The binder covers a stretch of β-strands and neighbouring loops on the bacterial putative septation protein SpoVG, where hydrophobic side chains lie among lysines and arginines. Every structure and outcome here comes from a model's prediction, and none from an experiment.

Target sequence: MEITDVRVRKLTNTGKMRALVSVTLDDAFVVHDIKVIEGEKGLFIAMPSRKASDGIFRDIAHPINTETRNIMQKLILDSYIKSLDEPDDVVTSSKEAEKVEVLV

Starting binder: MSEEVEKLEEELDKLLDEFIDVIEKYQEAQENGGDDEELRQKYMEANVETDDQFEKLEKALNS

In silico complex, binder last:
């Protein structure tokens, strides 16, 4: 499974909630409403959750292994940081993120 | 900027502070190899509350 697109929506007037992010998987499936939040230890991502009718909270979508979680977090946060140098939203693919790492 | 928007921003800030505190506690539990379902529920609850408040703010800004 490969992250093939990352779209960052930078936010204003929302305090430490810095961005909403959408990621596309294998050019075929998208997860919306991932949050970028700035805590004291640094930036975090939060996957979308919901309150079910039984009162239990459940993730709508989330990585199920540590490797995928780390890759997703790194790519999303790198895309957010890149967006700070630009005036509008940034679209980043996993292939472009790899190119930037090699060239810089 | 309306008084309604300012109130919504302040409430969002409050919810974000609570969410960040839970995020950090949940991360610490995971680093120690714990699987704390109660803390995971608090994390998801704060996550949803933050979403709901953000939606209220966004609606107010776009109305």
């Amino acid at each position: 499974m490969e992250i093939t697109d990352v779209r960052v929506r930078k936010l204003t007037n929302t305090g430490k909630m810095r961005a909403l992010v959408s990621v596309t998987l294998d050019d075929a499936f998208v997860v919306h409403d991932i949050k970028v939040i700035e805590g004291e230890k640094g930036l975090f991502i939060a996957m979308p959750s919901r309150k079910a009718s039984d009162g239990i909270f459940r993730d709508i979508a989330h990585p199920i292994n540590t490797e995928t979680r780390n890759i997703m977090q790194k790519l999303i946060l790198d895309s957010y940081i890149k967006s700070l140098d630009e005036p509008d939203d940034v679209v980043t693919s996993s292939k472009e993120a790899e190119k930037v790492e090699v060239l810089v | 900027m309306s008084e309604e928007v300012e109130k919504l921003e302040e409430e969002l800030d409050k919810l974000l502070d609570e969410f960040i505190d839970v995020i950090e506690k949940y991360q610490e539990a995971q680093e120690n190899g714990g699987d704390d379902e109660e803390l995971r529920q608090k994390y998801m609850e704060a996550n949803v509350e933050t979403d709901d408040q953000f939606e209220k703010l966004e609606k107010a800004l776009n109305s």

The binder is a 63-residue miniprotein that lays two helices on this surface. The first covers the target's Lys16, Ile37 and Phe44, while the second runs from target Phe57 past Lys35 to Arg9. Each round mutates the best design so far and is compared with it. Mutated residues always belong to the binder.

## Round 1

Q: Glu31, in the first helix, has no steady contact with the target. How does Glu31→Asn affect the predicted favourability of binding?

A: It is essentially unaffected. Asn31 makes no steady contact either, so the lost charge probably matters little here. The starting design stays.

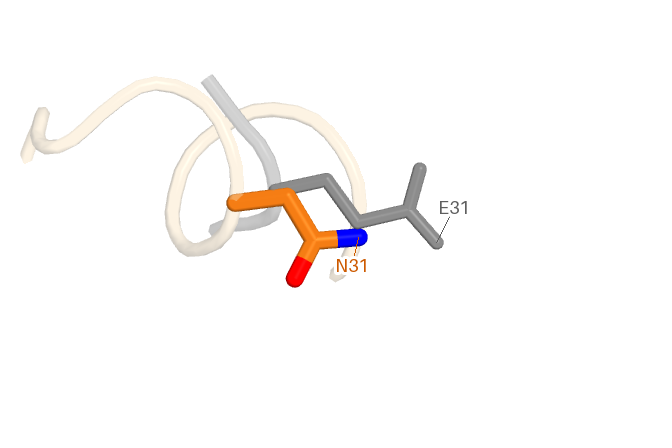
Glu31→Asn, with the old side chain gray and the new one orange; target residues, blue in these close-ups, are too distant to appear. Dashes in these pictures mark polar contacts in a single prediction; only those that persist from model to model count as bonds in the text.

## Round 2

Q: Phe54, in the second helix, rests against the target's Leu11, Thr14, Met17 and Leu20. Is predicted binding lower or higher after Phe54→His?

A: Neither, and the mutation is set aside. Histidine keeps only target Leu11 and Met17, but its smaller, more polar ring apparently covers enough of the patch.

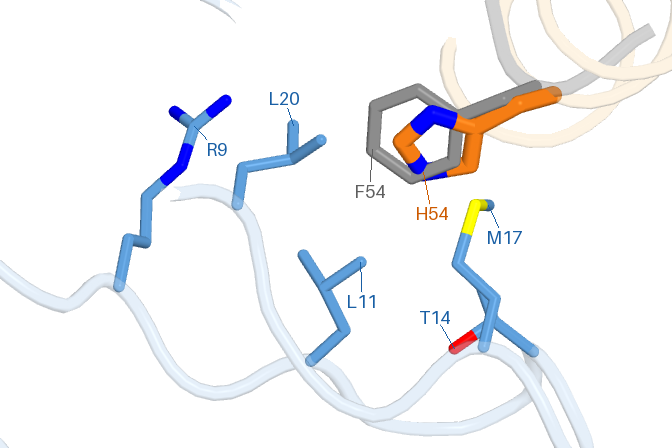
Phe54→His beside target Leu11, Thr14, Met17 and Leu20.

## Round 3

Q: Glu9, in the first helix, just grazes target Asn13. Would Glu9→Tyr strengthen the modelled grip?

A: No, it stays roughly where it was. The tyrosine does lie against Asn13, but covering a polar loop residue probably buries little hydrophobic surface. Glu9 stays.

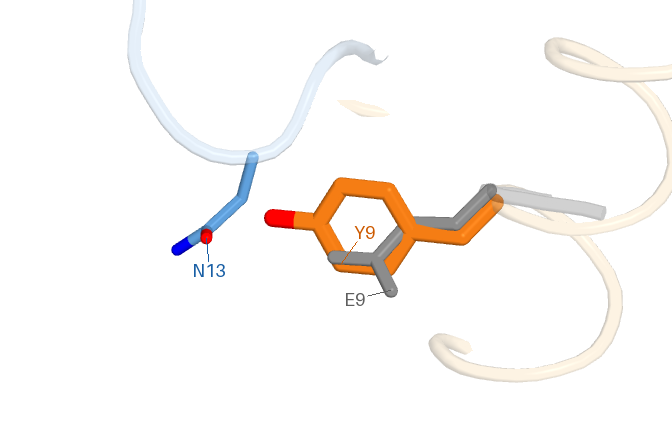
Position 9, Glu→Tyr, with target Asn13.

## Round 4

Q: Tyr43, in the second helix, brushes the target's Ile45, Ala46 and Met47. Briefly: Tyr43→Ala and predicted binding?

A: No real effect. Alanine loses those light contacts; elsewhere, binder Ile20 gains target Phe44 and binder Met44 leaves target Ser49. The ring seems to contribute little, and the starting design remains the best so far.

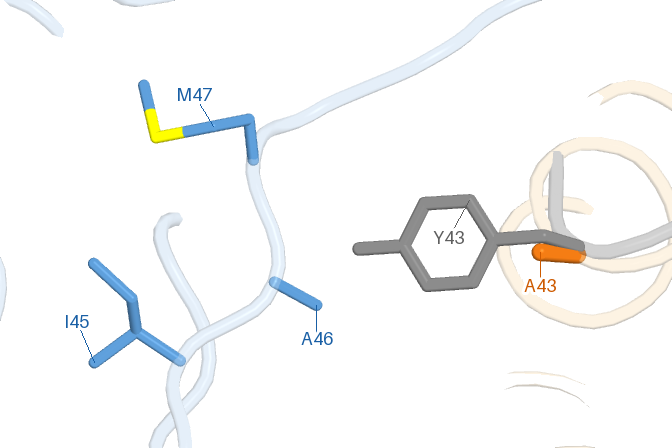
Tyr43→Ala near target Ile45, Ala46 and Met47.

## Round 5

Q: Binder Leu12 touches target Thr14, and Gln27 touches target Phe44; Tyr43 and Phe54 sit as before. What does Leu12→Pro/Gln27→Val/Tyr43→Arg/Phe54→Tyr do to the computed favourability of binding?

A: It goes down sharply, and the set is dropped. Pro12 and Val27 lose their contacts, Tyr54 loses target Leu20, and the salt bridge from binder Glu58 to target Arg9 disappears. Arg43 gains one with target Asp59. Proline, which lacks the backbone NH a helix needs, is a plausible but unproven culprit.

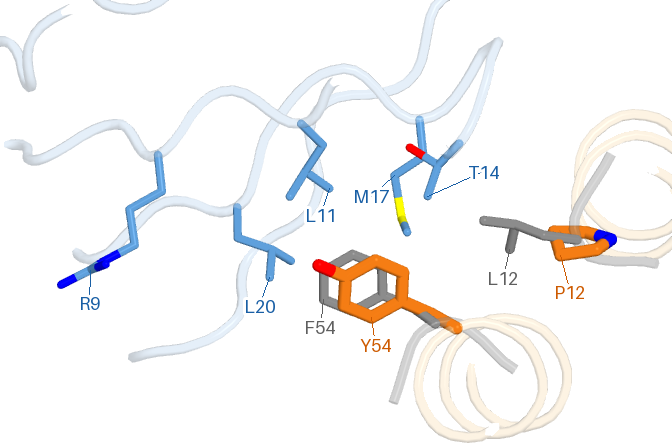
Phe54→Tyr and Leu12→Pro with target Arg9, Leu11, Thr14, Met17 and Leu20.

## Round 6

Q: Binder Glu24 hydrogen-bonds to the backbone of target Glu40, Glu45 lies against target Phe57, and the terminal Ser63 has no steady contact. Is predicted binding lower or higher after Glu24→Asp/Glu45→Arg/Ser63→Gln?

A: Higher, and this becomes the best design so far. Asp24 gives up the hydrogen bond and only skims target Lys41, Arg45 keeps Phe57, and Gln63 stays free. Arginine can pair well with aromatic rings, but the contacts do not single out a cause.

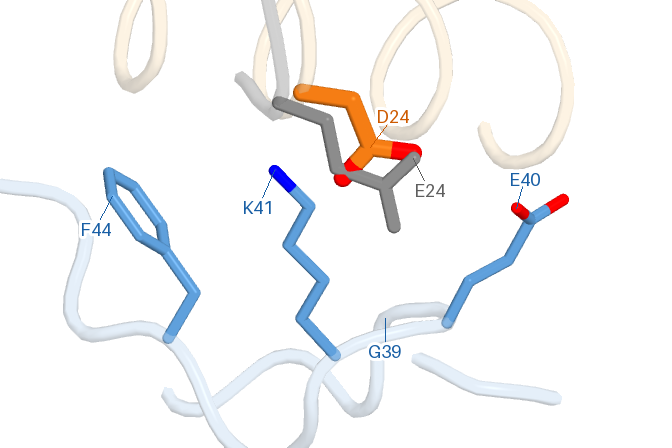
Glu24→Asp near target Gly39, Glu40, Lys41 and Phe44.

## Round 7

Q: In the first helix, Phe19 covers the target's Ile37 and Ala46, and Glu28 now pairs with target Lys41. Arg45 lies on target Phe57. Would Phe19→Tyr/Glu28→Asp/Arg45→Val tighten the predicted grip?

A: No, it weakens the grip, and the set is dropped. Asp28 and Val45 keep their partners, but Tyr19 loses Ala46 and binder Met44 leaves target Ser49. A hydroxyl may suit this nonpolar spot poorly, or valine may be a poor substitute for arginine.

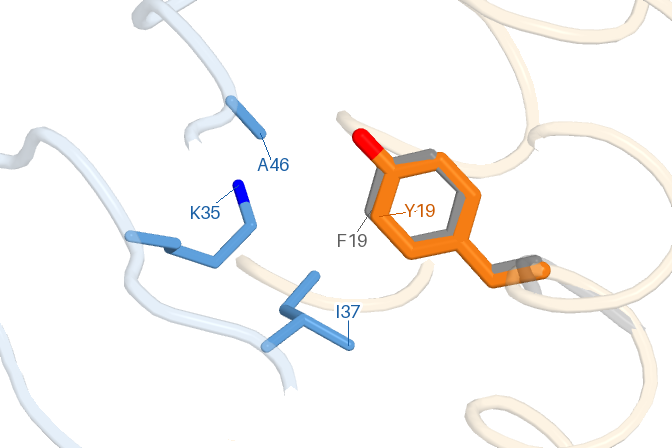
Phe19→Tyr with target Lys35, Ile37 and Ala46.

## Round 8

Q: Phe54 still covers the target's Leu11, Thr14, Met17 and Leu20. Briefly: Phe54→His and predicted binding in the updated design?

A: No appreciable effect. Histidine again keeps Leu11 and Met17, suggesting that the contacts with Thr14 and Leu20 are dispensable. Phe54 stays.

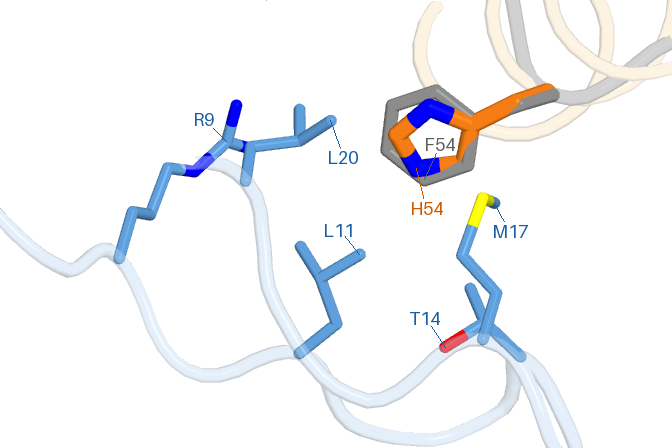
Phe54→His among target Arg9, Leu11, Thr14, Met17 and Leu20.

## Round 9

Q: Binder Met44, in the second helix, touches the target's Ser49, Phe57, Arg58 and Asp59. How is the predicted favourability of binding affected by Met44→Leu?

A: It goes up, and Leu44 is carried forward. Leucine keeps only Phe57 and Arg58, while binder Arg40 gains a salt bridge with target Asp59. The shorter, less flexible side chain may fit more neatly and leave room for that pairing.

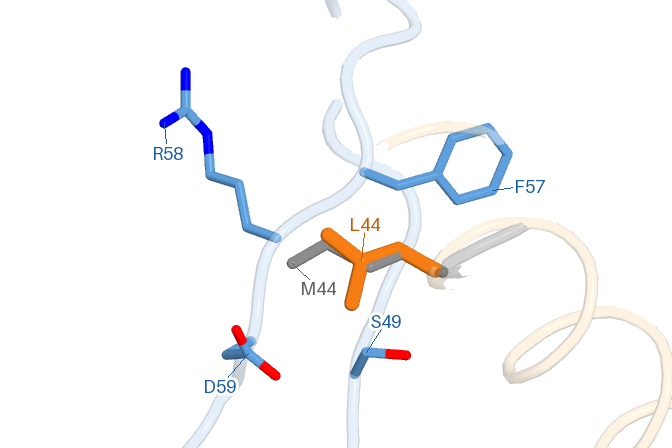
Met44→Leu against target Ser49, Phe57, Arg58 and Asp59.

## Round 10

Q: Binder Leu12 touches target Thr14, and Ile20 touches target Lys16, Ile37 and Gly39. Gln41 lies on target Phe57 and hydrogen-bonds to its backbone; Asn47 bonds to target Lys35, Ser49 and the Met47 backbone. Is modelled binding lower or higher after Leu12→Ala/Ile20→Tyr/Gln41→Trp/Asn47→Tyr?

A: Far lower, and the set is dropped. The model cannot place the binder reliably, so new contacts are unknown. Bulky rings may crowd close-fitting sites and displace hydrogen bonds.

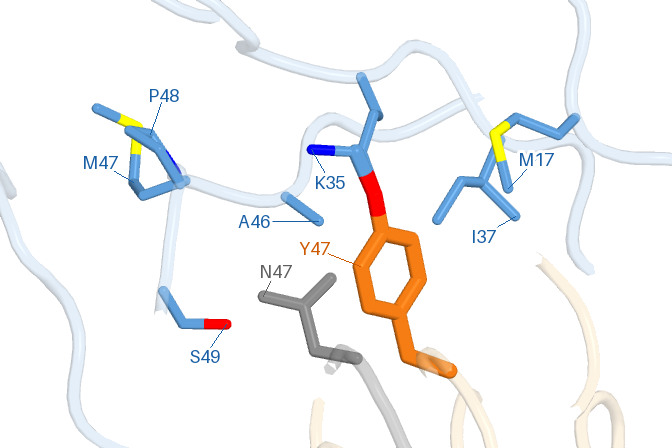
Asn47→Tyr with target Lys35, Met47 and Ser49.

## Round 11

Q: Gln30, in the first helix, has no lasting contact with the target. Would Gln30→Leu strengthen the computed grip?

A: No, it holds about level. Leucine finds no partner either, so its hydrophobic surface presumably goes unused. Gln30 stays.

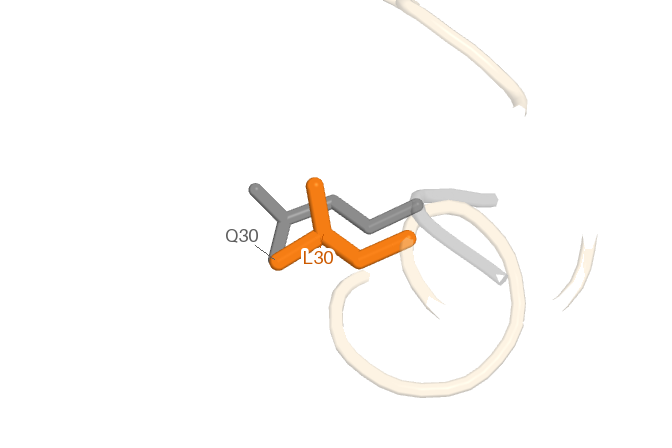
Gln30→Leu, with no target residue near enough to draw.

## Round 12

Q: In the second helix, Gln41 and Asn47 make their hydrogen bonds, Thr50 leans on target Lys35, and Leu61 has no steady contact. Briefly: Gln41→Tyr/Asn47→Thr/Thr50→Tyr/Leu61→His and predicted binding?

A: It is severely impaired, with no trustworthy arrangement of the complex. Threonine may be unable to reproduce the asparagine's bonds, and the tyrosines may be too large, but these effects cannot be separated. Nothing is kept.

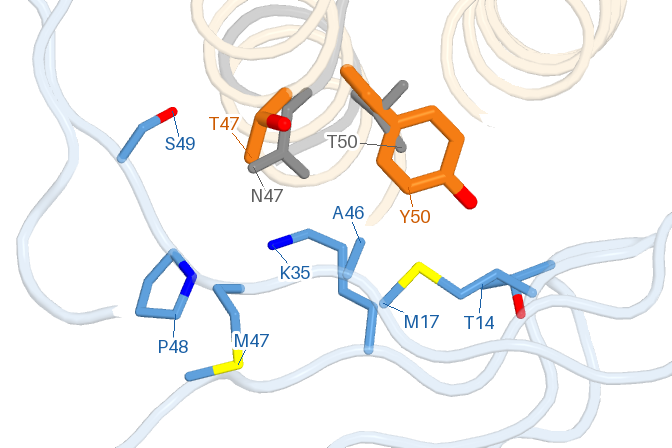
Asn47→Thr and Thr50→Tyr near target Met17, Lys35, Met47 and Ser49.

## Round 13

Q: Binder Thr50 rests against target Lys35. How does Thr50→Val affect the expected favourability of binding?

A: It is about the same. Valine has nearly the same shape and keeps the contact, so the hydroxyl appears unnecessary. Thr50 stays.

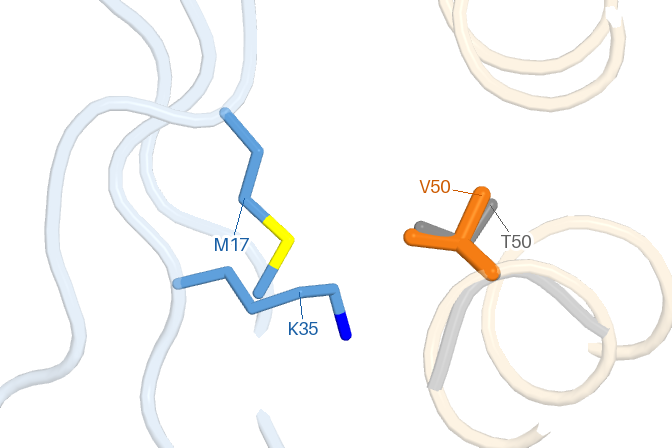
Thr50→Val beside target Met17 and Lys35.

## Round 14

Q: Binder Glu9 grazes target Asn13, Leu16 lies on target Met17, and Asn47 bonds to target Lys35, Ser49 and Met47. Is predicted binding lower or higher after Glu9→Gln/Leu16→Gln/Asn47→Ser?

A: Much lower, and the set is dropped. Gln9 still grazes Asn13, Gln16 trades Met17 for backbone hydrogen bonds to target Thr14 and Lys16, and Ser47 keeps only Lys35. Binder Phe19, Glu28 and Thr50 also lose target Ala46, Lys41 and Lys35, respectively. The new bonds probably cannot repay the lost packing and the thinner network at position 47.

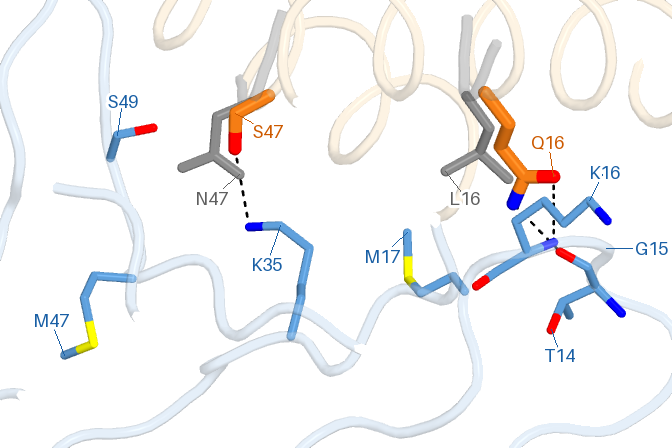
Asn47→Ser and Leu16→Gln with target Thr14, Lys16, Met17, Lys35 and Ser49.

## Round 15

Q: Binder Glu9 grazes target Asn13 and Gln27 touches target Phe44, while Glu31 and Lys42 have no steady partners. Would Glu9→Gln/Gln27→Met/Glu31→Asn/Lys42→Glu strengthen the predicted grip?

A: Yes, and all four are carried forward. Their contacts are unchanged, though binder Asp17 gains a salt bridge with target Lys16. Methionine plausibly suits the ring of Phe44 better than glutamine does. Glu31→Asn was neutral alone, and none of the others is isolated.

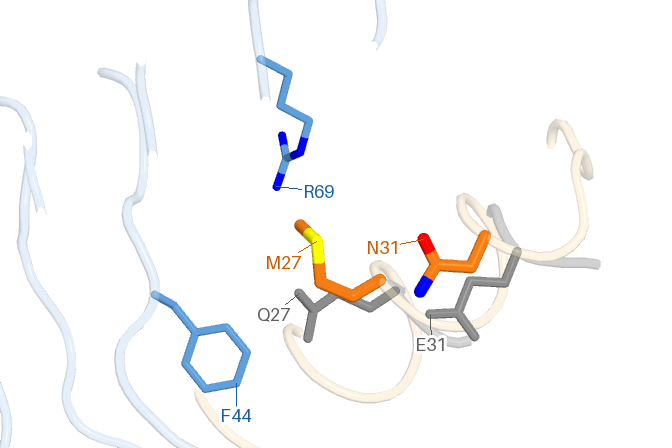
Gln27→Met and Glu31→Asn with target Phe44 and Arg69.

## Round 16

Q: Binder Ile20 covers target Lys16, Ile37 and Gly39; Arg45 touches target Phe57; Val48 sits against target Ser49, Arg50 and Phe57; and Leu57 skims target Asn13 and Thr14. Briefly: Ile20→Arg/Arg45→Glu/Val48→Thr/Leu57→His and predicted binding?

A: It is heavily impaired, and the binder's position becomes uncertain. One possible cause is a long, positive side chain forced between target Ile37 and Lys16. The set is dropped.

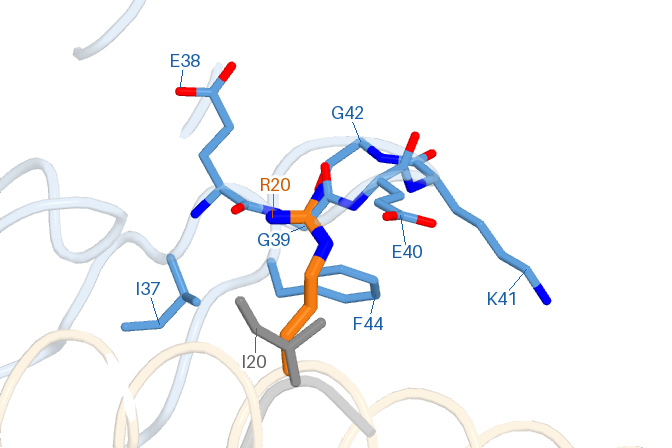
Ile20→Arg, overlaid on the earlier design's pose, near target Ile37, Gly39 and Phe44.

## Round 17

Q: Binder Leu16 lies against target Lys16 and Met17. Thr50 and Asp51 both touch target Lys35, the aspartate through a salt bridge. What happens to the modelled favourability of binding with Leu16→Ala/Thr50→Ile/Asp51→Glu?

A: It falls steeply, and nothing is kept. Ala16 loses Met17 and hardly reaches Lys16. Ile50 and Glu51 keep Lys35, and Glu51 adds packing and a backbone hydrogen bond at target Ser49. Lost hydrophobic cover at position 16 is the likeliest reason, though crowding around Lys35 is possible.

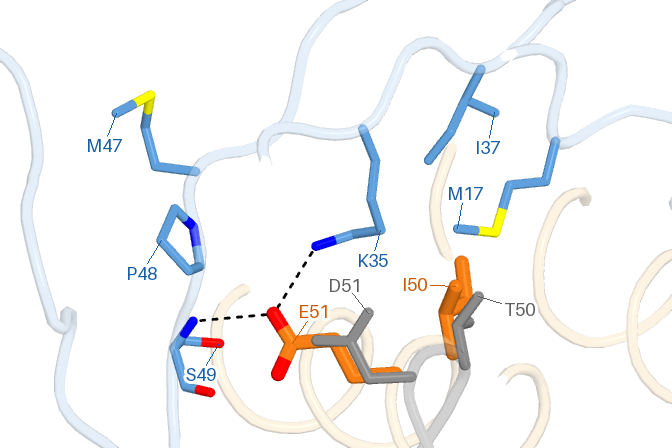
Asp51→Glu and Thr50→Ile around target Lys35 and Ser49.

## Round 18

Q: Binder Ile23 touches target Phe44, Asn47 holds its hydrogen bonds, Val48 meets target Ser49, Arg50 and Phe57, and Phe54 covers the patch around target Leu11. Is predicted binding lower or higher after Ile23→Leu/Asn47→His/Val48→Met/Phe54→Leu?

A: Far lower, with no dependable placement of the binder. Larger side chains at both 47 and 48 may prevent the second helix from seating, although the other mutations could contribute. The set is dropped.

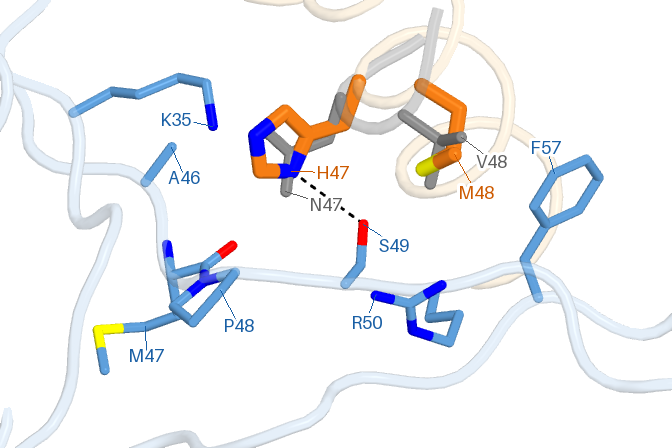
Asn47→His and Val48→Met near target Lys35, Ser49, Arg50 and Phe57.

## The resulting design

The best design overall comes from round 15 and carries Glu9→Gln/Glu24→Asp/Gln27→Met/Glu31→Asn/Lys42→Glu/Met44→Leu/Glu45→Arg/Ser63→Gln. It is predicted to bind far better than the start, with a confidently modelled interface.

Final binder: MSEEVEKLQEELDKLLDEFIDVIDKYMEAQNNGGDDEELRQEYLRANVETDDQFEKLEKALNQ

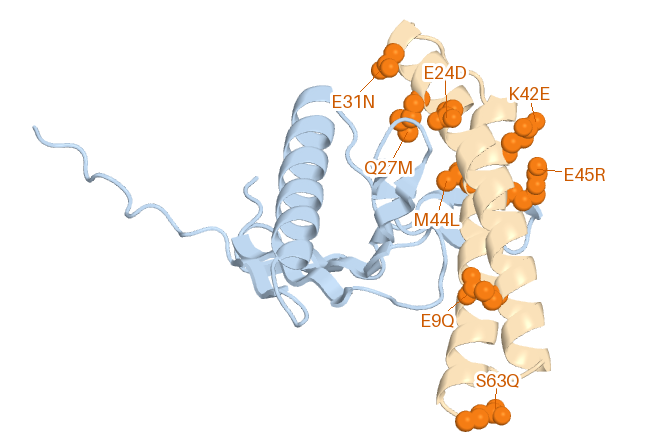
The final complex, with the target pale blue, the binder pale orange and side chains that differ from the start as orange spheres.

## What this target wants

On the binder's first helix, the predictions favour hydrophobic side chains: Leu12 and Leu16 over the target's Thr14–Met17 loop, Phe19 and Ile20 on target Ile37, and Ile23 and Met27 on target Phe44.

On the second helix, they favour Asn47 bonding to the target's Lys35, Ser49 and Met47. Every variant replacing it fares far worse, although each carries other mutations. Gln41, Leu44, Arg45 and Val48 surround target Phe57, and Leu44 is the only gain traced to a single mutation. Position 50 accepts threonine or valine, and position 54 phenylalanine or histidine. Binder Asp17, Arg40, Asp51 and Glu58 supply opposite charges for target Lys16, Asp59, Lys35 and Arg9, respectively.

Judging from combined mutations, the predictions disfavour proline within the first helix, small or polar residues at 16, and bulky or charged ones at 20. Lone changes at the fringe positions 9, 30, 31 and 43 bring no predicted gain, and extra contacts are no guarantee of one.